Mutational analysis of a minibinder against a Verrucomicrobiota PIN domain-containing protein

The surface covered by the binder, on a PIN domain-containing protein from Verrucomicrobiota, consisted of a long loop and adjoining helices, with hydrophobic and charged side chains interspersed. The 93-residue minibinder met it through helices 1 and 3. All structures and changes in binding were computational predictions, and none was checked by experiment.

Target sequence: MDLFLDTSVLLSACGSDKGASRYILESANDYDWNLISAHYCREETSRNLCKLGESAQDYFDKHLDRLIDWQLNALTADDIIVFEKAKDRPVLISALASKPDALLTLDRADFHNRLGRQFYGIAIRTPGEWLMEQRDTGLL

Starting binder sequence: SKEEELELARQEEVKVAVKAAGLKQEALIQAVKSNDKKAVKRLSKELKKMIKELAKKKKKVKNKVVKQHAQDMIDYNKFYVRKAIKIFKEQNQ

Predicted starting complex, target first:
Amino acid sequence: MDLFLDTSVLLSACGSDKGASRYILESANDYDWNLISAHYCREETSRNLCKLGESAQDYFDKHLDRLIDWQLNALTADDIIVFEKAKDRPVLISALASKPDALLTLDRADFHNRLGRQFYGIAIRTPGEWLMEQRDTGLL
Amino acid sequence: SKEEELELARQEEVKVAVKAAGLKQEALIQAVKSNDKKAVKRLSKELKKMIKELAKKKKKVKNKVVKQHAQDMIDYNKFYVRKAIKIFKEQNQ
Repeated sequence: MDLFLDTSVLLSACGSDKGASRYILESANDYDWNLISAHYCREETSRNLCKLGESAQDYFDKHLDRLIDWQLNALTADDIIVFEKAKDRPVLISALASKPDALLTLDRADFHNRLGRQFYGIAIRTPGEWLMEQRDTGLL
Repeated sequence: SKEEELELARQEEVKVAVKAAGLKQEALIQAVKSNDKKAVKRLSKELKKMIKELAKKKKKVKNKVVKQHAQDMIDYNKFYVRKAIKIFKEQNQ
């Protein structure tokens, strides 16, 4: 399964050694999850790491950066893409271009509340929701 | 009406230009992966020109949904042409 981690999830994983975001990064190999994100999200994460302190920067540099398959993808749109009222369109376009099974995000206001649980065939979940659904199917 | 026909034609021009820019971006990315310096130089110049022409076509469209789509794809392709060039340079250090 391909999991696209947005900037909020990347920052959360760097900022806390406890929680669903960090668990997903450190457990992905055990569950055959391919962790992907876009270079757009990498730059956004890098700009905001200084706000989370030195340990968050250290985790990114030593662990997270090598765990993510950073995507360099084009999006060839055959028709109009409608983002509703979502504000973080560069993240959504980056996710569409990567064709993941799920977009993992902590930004419930911009994604979950505006787009619902799915967007153009991509599941939209928080890290916690993703883990709960995997437990319910017996994987975990 | 003639105005409706002109607006629909402008919307179609935007759709075609967005798709063309996406295809050019895909070709640029493949040239970076293939380490093809001549193709990277040519395709990045062509894509930058296509993005400028797309911006002109977007301005003529009245429909807000089509206009927003065009703007989103302009922004996406602008970022990724620059990122593709940067990655190309880094892999050749």

Mutations refer to the binder. Each variant was built on and compared with the working design, the best obtained up to that point, which was initially the starting sequence.

1. Y80Q, in helix 3, gave higher predicted affinity. Binder Tyr80 had hydrogen-bonded to the backbone of target His39 and Tyr40. Glutamine bonded instead to the backbone of target Asn73 and stayed against target Leu72, although binder Ile87 lost touch with that leucine. A smaller, flexible amide may have suited the loop backbone better than the rigid phenol suited its own partners. Y80Q was carried forward.

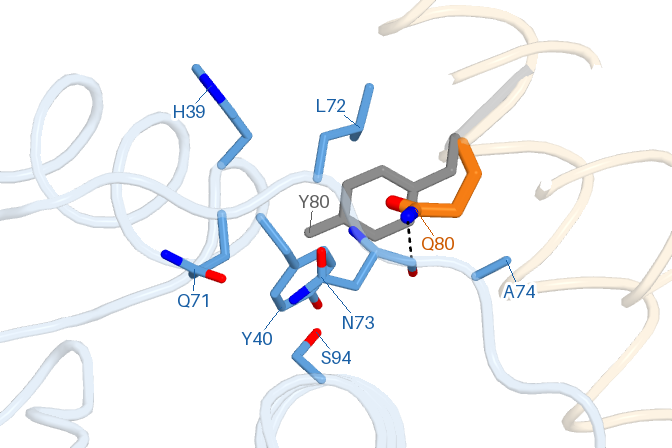
Y80Q with target His39, Tyr40, Leu72 and Asn73, showing the old side chain in gray, the new one in orange and target residues in blue. Each close-up shows one of several predicted models, with close polar atoms joined by dashes; the description keeps to bonds found in a majority of the models.

2. K19E in helix 1, with F79M and I87N in helix 3, was predicted to be damaging. The binder adopted a different pose. Lys19 had formed a salt bridge with target Asp78, whereas Glu19 paired with target Arg108. Binder Met79 lay against target Leu52, away from the phenylalanine's site on His39, Tyr40 and Glu43, and binder Asn87 found no lasting partner. Charge reversal beside Asp78 may have helped displace the binder.

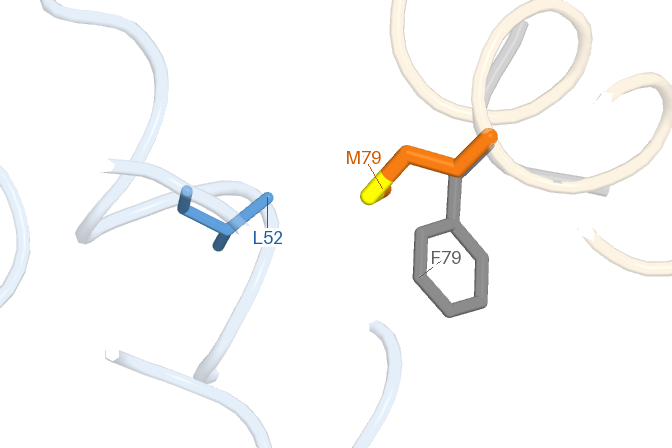
F79M with target Leu52, the old binder laid onto the new pose.

3. Q68E, in helix 3, left predicted affinity essentially unchanged. Binder Gln68 had rested against target Arg89, and glutamate turned this contact into a salt bridge. Binder Asp72 already paired with that arginine, so another acid may have had little to add. Gln68 was retained.

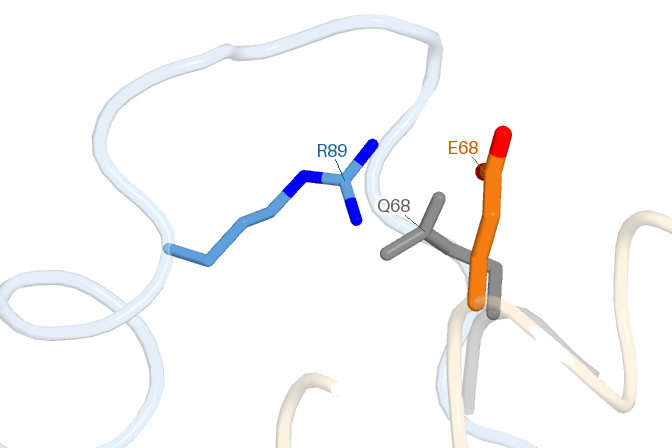
Q68E with target Arg89.

4. With D72W, A84V and I87H, all in helix 3, predicted affinity was much lower. Binder Trp72 lay against target Phe83 and Arg89 but could not reproduce the aspartate's salt bridge to Arg89. Binder Val84 and His87 both met target Leu72, while the bridge from binder Lys15 to target Asp79 disappeared. The added nonpolar contact apparently did not compensate for the lost charge pairs.

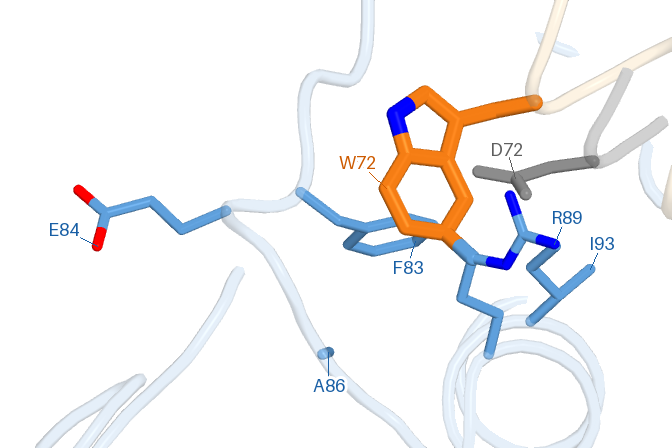
D72W with target Phe83, Arg89 and Ile93.

5. K15R, in helix 1, was predicted to be tolerated but brought no gain, and lysine was kept. Arginine preserved the contact with target Ile80 and lost the salt bridge to target Asp79, suggesting that this bridge alone contributed little.

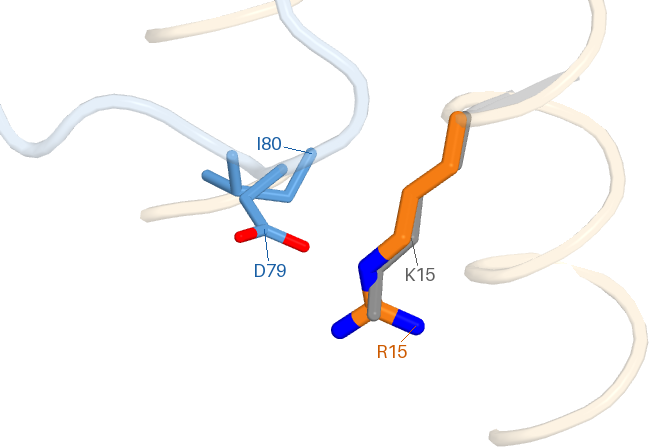
K15R with target Asp79 and Ile80.

6. Combining L23Q in helix 1 with Q80I and A84F in helix 3 lowered predicted affinity sharply. Binder Ile80 and Phe84 both touched target Leu72, but isoleucine could not supply the glutamine's hydrogen bond to the target Asn73 backbone. Binder Gln23 only grazed target Thr76, which gained a bond to the binder Gly22 backbone. Losing the polar contact at position 80 and crowding Leu72 were plausible causes, though neither was isolated.

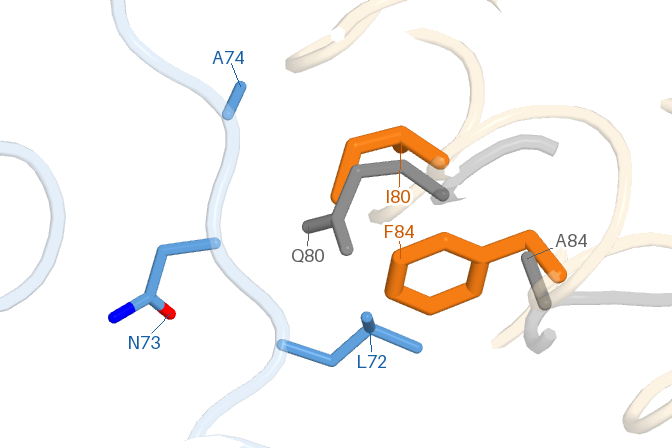
Q80I and A84F with target Leu72, Asn73 and Ala74.

7. Predicted affinity was about the same after Q25E, in helix 1, and the mutation was not adopted. Binder Gln25 and Glu25 each rested on target Ala74. The two side chains are similar in shape, and the new charge found no partner.

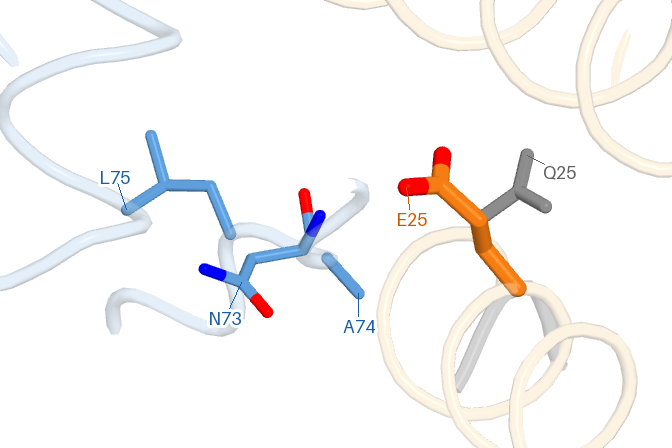
Q25E with target Asn73, Ala74 and Leu75.

8. Q25L in helix 1, together with V65K and K83T in helix 3, was predicted to be advantageous. Binder Leu25 offered target Ala74 a fully nonpolar neighbor, and binder Lys65, like the valine, only brushed target Ile80 and Val82. Binder Thr83 kept contact with target His39 and Leu72 while giving up the lysine's salt bridge to Glu43. Binder Gln68 gained a hydrogen bond to target Arg89, and binder Lys19 added contact with target Asp78. The benefit could not be assigned to any one mutation, and all three entered the working design.

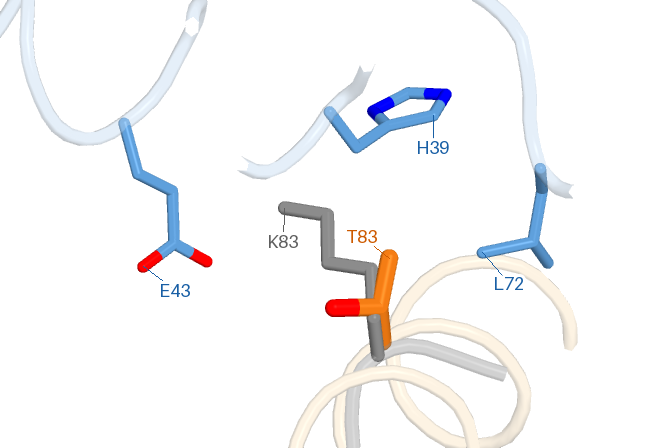
K83T with target His39, Glu43 and Leu72.

9. Y76G, in helix 3, resulted in far lower predicted affinity. Binder Tyr76 had hydrogen-bonded to the target Asn73 backbone while lying against target Ile93, thereby spanning the loop and a helix. Glycine did neither. Its introduction probably left a gap in the interface and may also have loosened the binder helix.

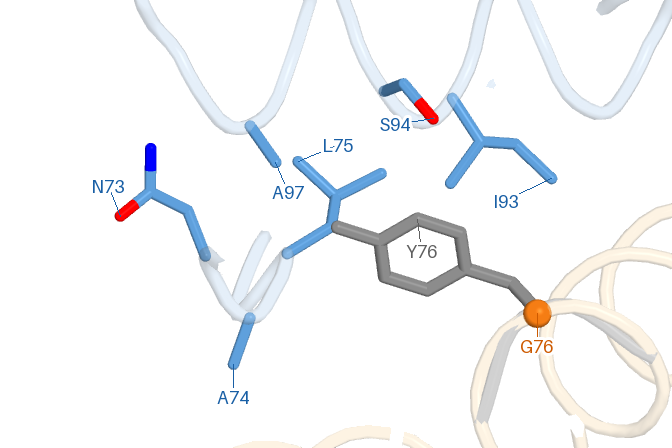
Y76G with target Asn73, Ala74, Ile93 and Ser94.

10. H69Y, in helix 3, had no appreciable effect on predicted affinity. Binder His69 had contacted target Ile80 and Ile81 and hydrogen-bonded to the Ile81 backbone. Tyrosine lost the bond but kept both isoleucine contacts and reached target Phe83. The broader ring contact may have offset the loss. Histidine remained in the working design.

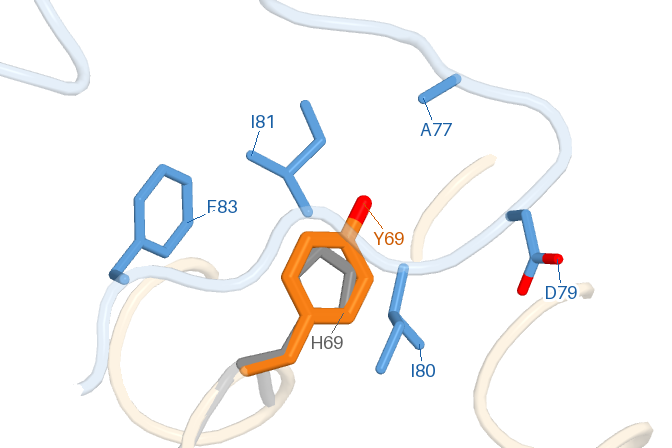
H69Y with target Ile80, Ile81 and Phe83.

11. The combination of L25W in helix 1 with D72Q and T83Y in helix 3 was predicted to be severely damaging. The complex could not be modelled reliably, so contacts offered no explanation. On chemical grounds, binder Gln72 lacked the charge that had paired with target Arg89, and large rings at binder positions 25 and 83 may have fitted poorly against target Ala74, His39 and Leu72.

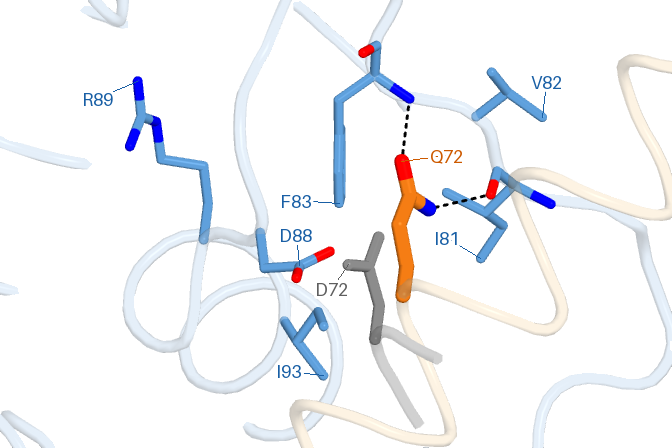
D72Q with target Phe83, Arg89 and Ile93.

12. Q68E, now made in helix 3 of the updated working design, was again predicted to be neutral and was not kept. Binder Gln68 had hydrogen-bonded to target Arg89, whereas glutamate made only glancing contact. Together with variant 3, this suggested that the exact interaction at position 68 mattered little.

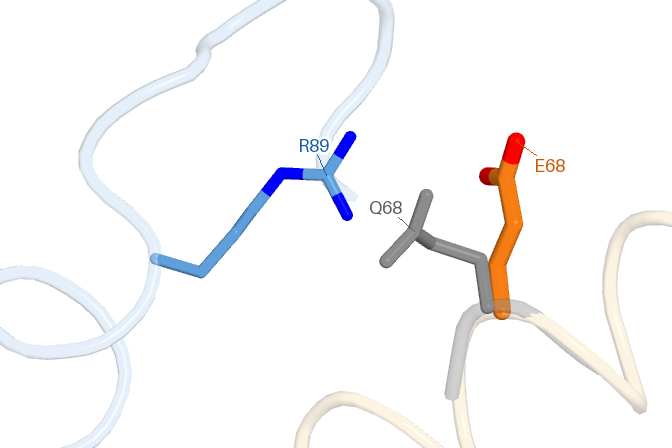
Q68E with target Arg89.

13. Predicted affinity fell steeply with K19F and L25S in helix 1 and I87V in helix 3. Binder Phe19 spread across target Thr76, Ala77 and Asp78, but without the salt bridge to Asp78. The short binder Ser25 scarcely reached target Ala74, and binder Val87 met target Leu72 instead of His39. Binder Lys86 gained a bridge to target Glu43, which apparently did not make up for the changes along the loop.

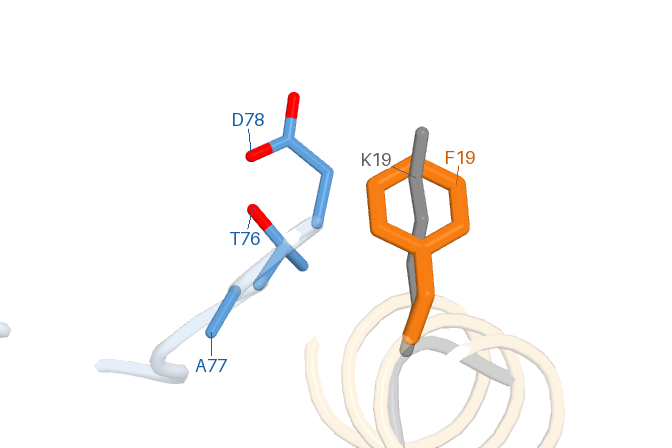
K19F with target Thr76, Ala77 and Asp78.

14. K19L in helix 1, plus H69E and M73F in helix 3, produced a large drop in predicted affinity. Binder Leu19 lost the bridge to target Asp78, and binder Glu69 made no persistent contact where histidine had engaged target Ile80 and Ile81. Binder Phe73 touched target Ile80 in place of Leu75 and Ile93. Binder Lys15 and Leu23 also detached. An added acid and a missing lysine probably suited the acidic loop poorly.

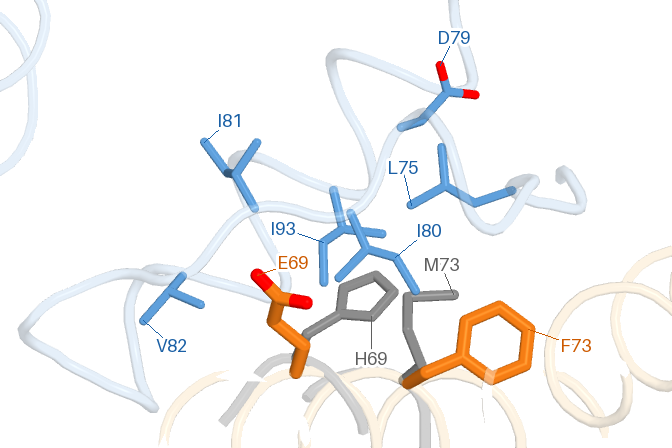
H69E and M73F with target Leu75, Ile80, Ile81 and Ile93.

15. H69M, F79V and I87H, all in helix 3, were together predicted to be strongly damaging. Binder Met69 retained target Ile80 but lost Ile81 and its backbone hydrogen bond. Binder Val79 reached only Tyr40 of the target His39, Tyr40 and Glu43 patch, while binder His87 stayed on His39. Since H69Y had shed the same bond without penalty, reduced surface coverage after the removal of two rings was a likelier explanation.

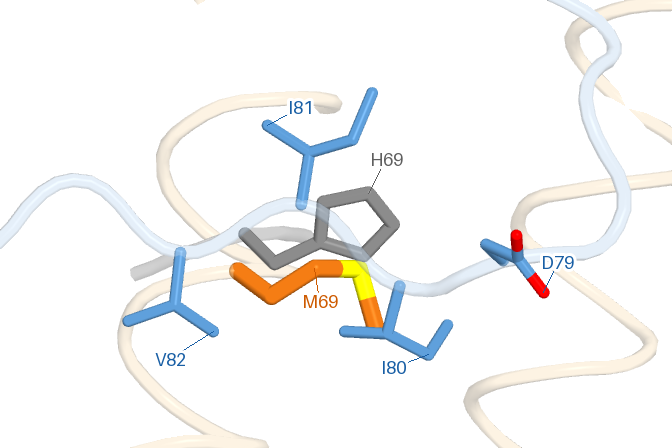
H69M with target Ile80 and Ile81.

16. For K65Y, in helix 3, predicted affinity was comparable to that of the working design. Tyrosine settled against target Val82, which lysine had only skimmed, but binder Gln68 lost its hydrogen bond to target Arg89 and binder Met73 left target Ile93. Extra contact at this peripheral site seemed to offer no net benefit, and Lys65 stayed.

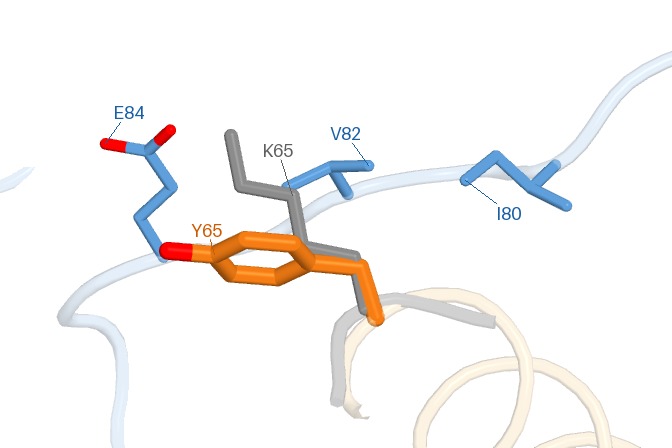
K65Y with target Ile80, Val82 and Glu84.

17. Predicted affinity was far lower for K19Y in helix 1 with D72Y and Y76M in helix 3. The pose shifted, and binder Tyr19 no longer engaged the target. Binder Tyr72 touched target Arg89 and Pro90 without a salt bridge, and binder Met76 moved to target Tyr40, losing the Asn73 backbone bond. Binder Lys86 came close to the like-charged target Arg42. Removing several polar anchors at once probably let the binder slide.

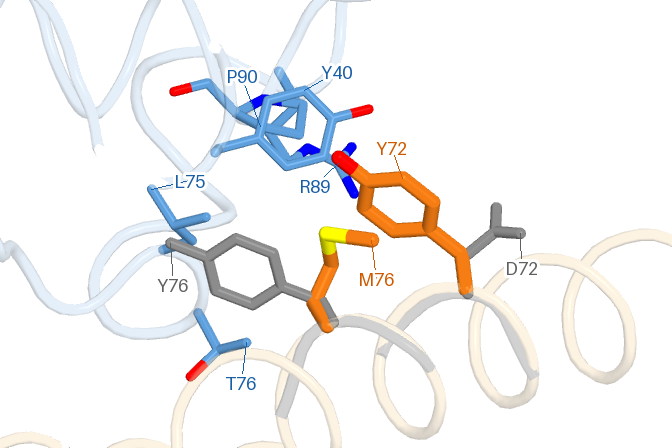
Y76M and D72Y with target Tyr40, Arg89 and Pro90, the old binder laid onto the new pose.

18. L23I and E26H in helix 1, with F79H in helix 3, were predicted to be tolerated, without improvement, and were not adopted. Binder Ile23 drew back from target Thr76, and binder position 26 remained marginal to the interface. Binder His79 lost target His39 but kept Tyr40 and hydrogen-bonded to Glu43. A polar ring thus appeared to be an adequate substitute on this partly polar patch.

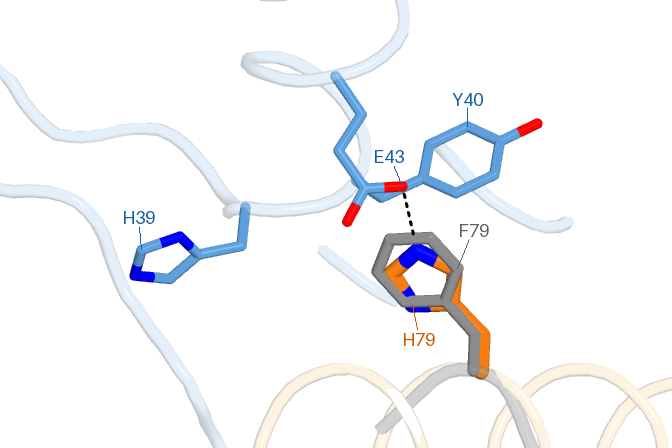
F79H with target His39, Tyr40 and Glu43.

19. G22Y in helix 1, with K65W and M73F in helix 3, lowered predicted affinity. Binder Tyr22 covered target Ala74, Leu75 and Thr76, which glycine had hardly reached, and binder Trp65 met target Val82 and Glu84. Binder Phe73 kept target Leu75 but exchanged Ile93 for Ile81. Meanwhile, binder Leu23 and Ile29 lost target Thr76 and Ala74, respectively, so the added bulk may have pushed helix 1 away from the loop.

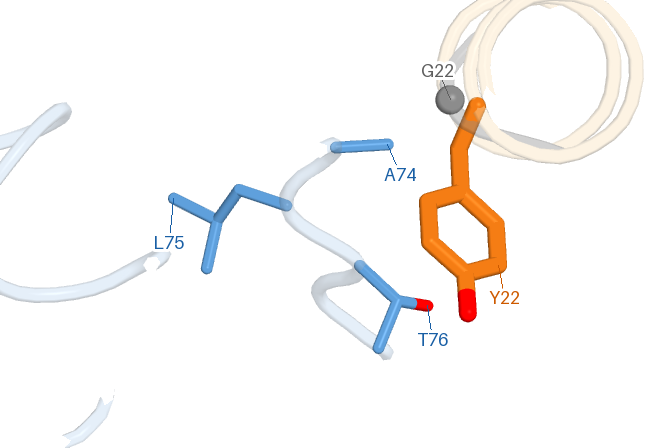
G22Y with target Ala74, Leu75 and Thr76.

The best design overall was variant 8, carrying Q25L, V65K, Y80Q and K83T. Its predicted affinity was much higher than that of the starting design, and its interface was modelled with confidence.

Final binder sequence: SKEEELELARQEEVKVAVKAAGLKLEALIQAVKSNDKKAVKRLSKELKKMIKELAKKKKKVKNKKVKQHAQDMIDYNKFQVRTAIKIFKEQNQ

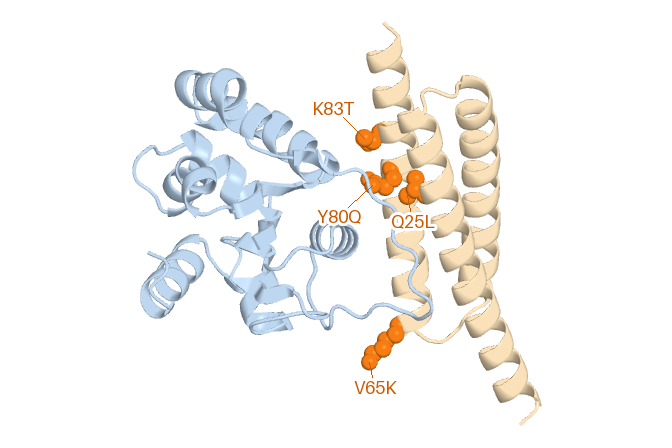
The final complex, with the target in pale blue, the binder in pale orange and the side chains that differ from the start as orange spheres.

The predictions favored a binder that hydrogen-bonded to the backbone of the target loop while covering the neighboring hydrophobic side chains. The clearest evidence came from single mutations, which supported binder Tyr76 and Gln80, both bonded to target Asn73 and lying against target Ile93 and Leu72, respectively. Rings appeared to suit binder position 69 (histidine or tyrosine, on target Ile80 and Ile81) and position 79 (phenylalanine or histidine, on target Tyr40 and Glu43). Moderately sized nonpolar side chains completed the interface, with binder Leu25 and Ile29 on target Ala74, Met73 on target Leu75 and Ile93, and Ile87 on target His39.

The models also favored an acid at binder position 72 facing target Arg89 and a lysine at position 19 facing target Asp78. Every variant replacing either had lower predicted affinity, although each carried other mutations. Binder positions 15, 65 and 68 were more permissive, and the salt bridge from position 83 was dispensable. The predictions argued against removing the Tyr76 side chain, placing acids against the acidic stretch of the loop, or adding bulky aromatics at the expense of existing polar contacts.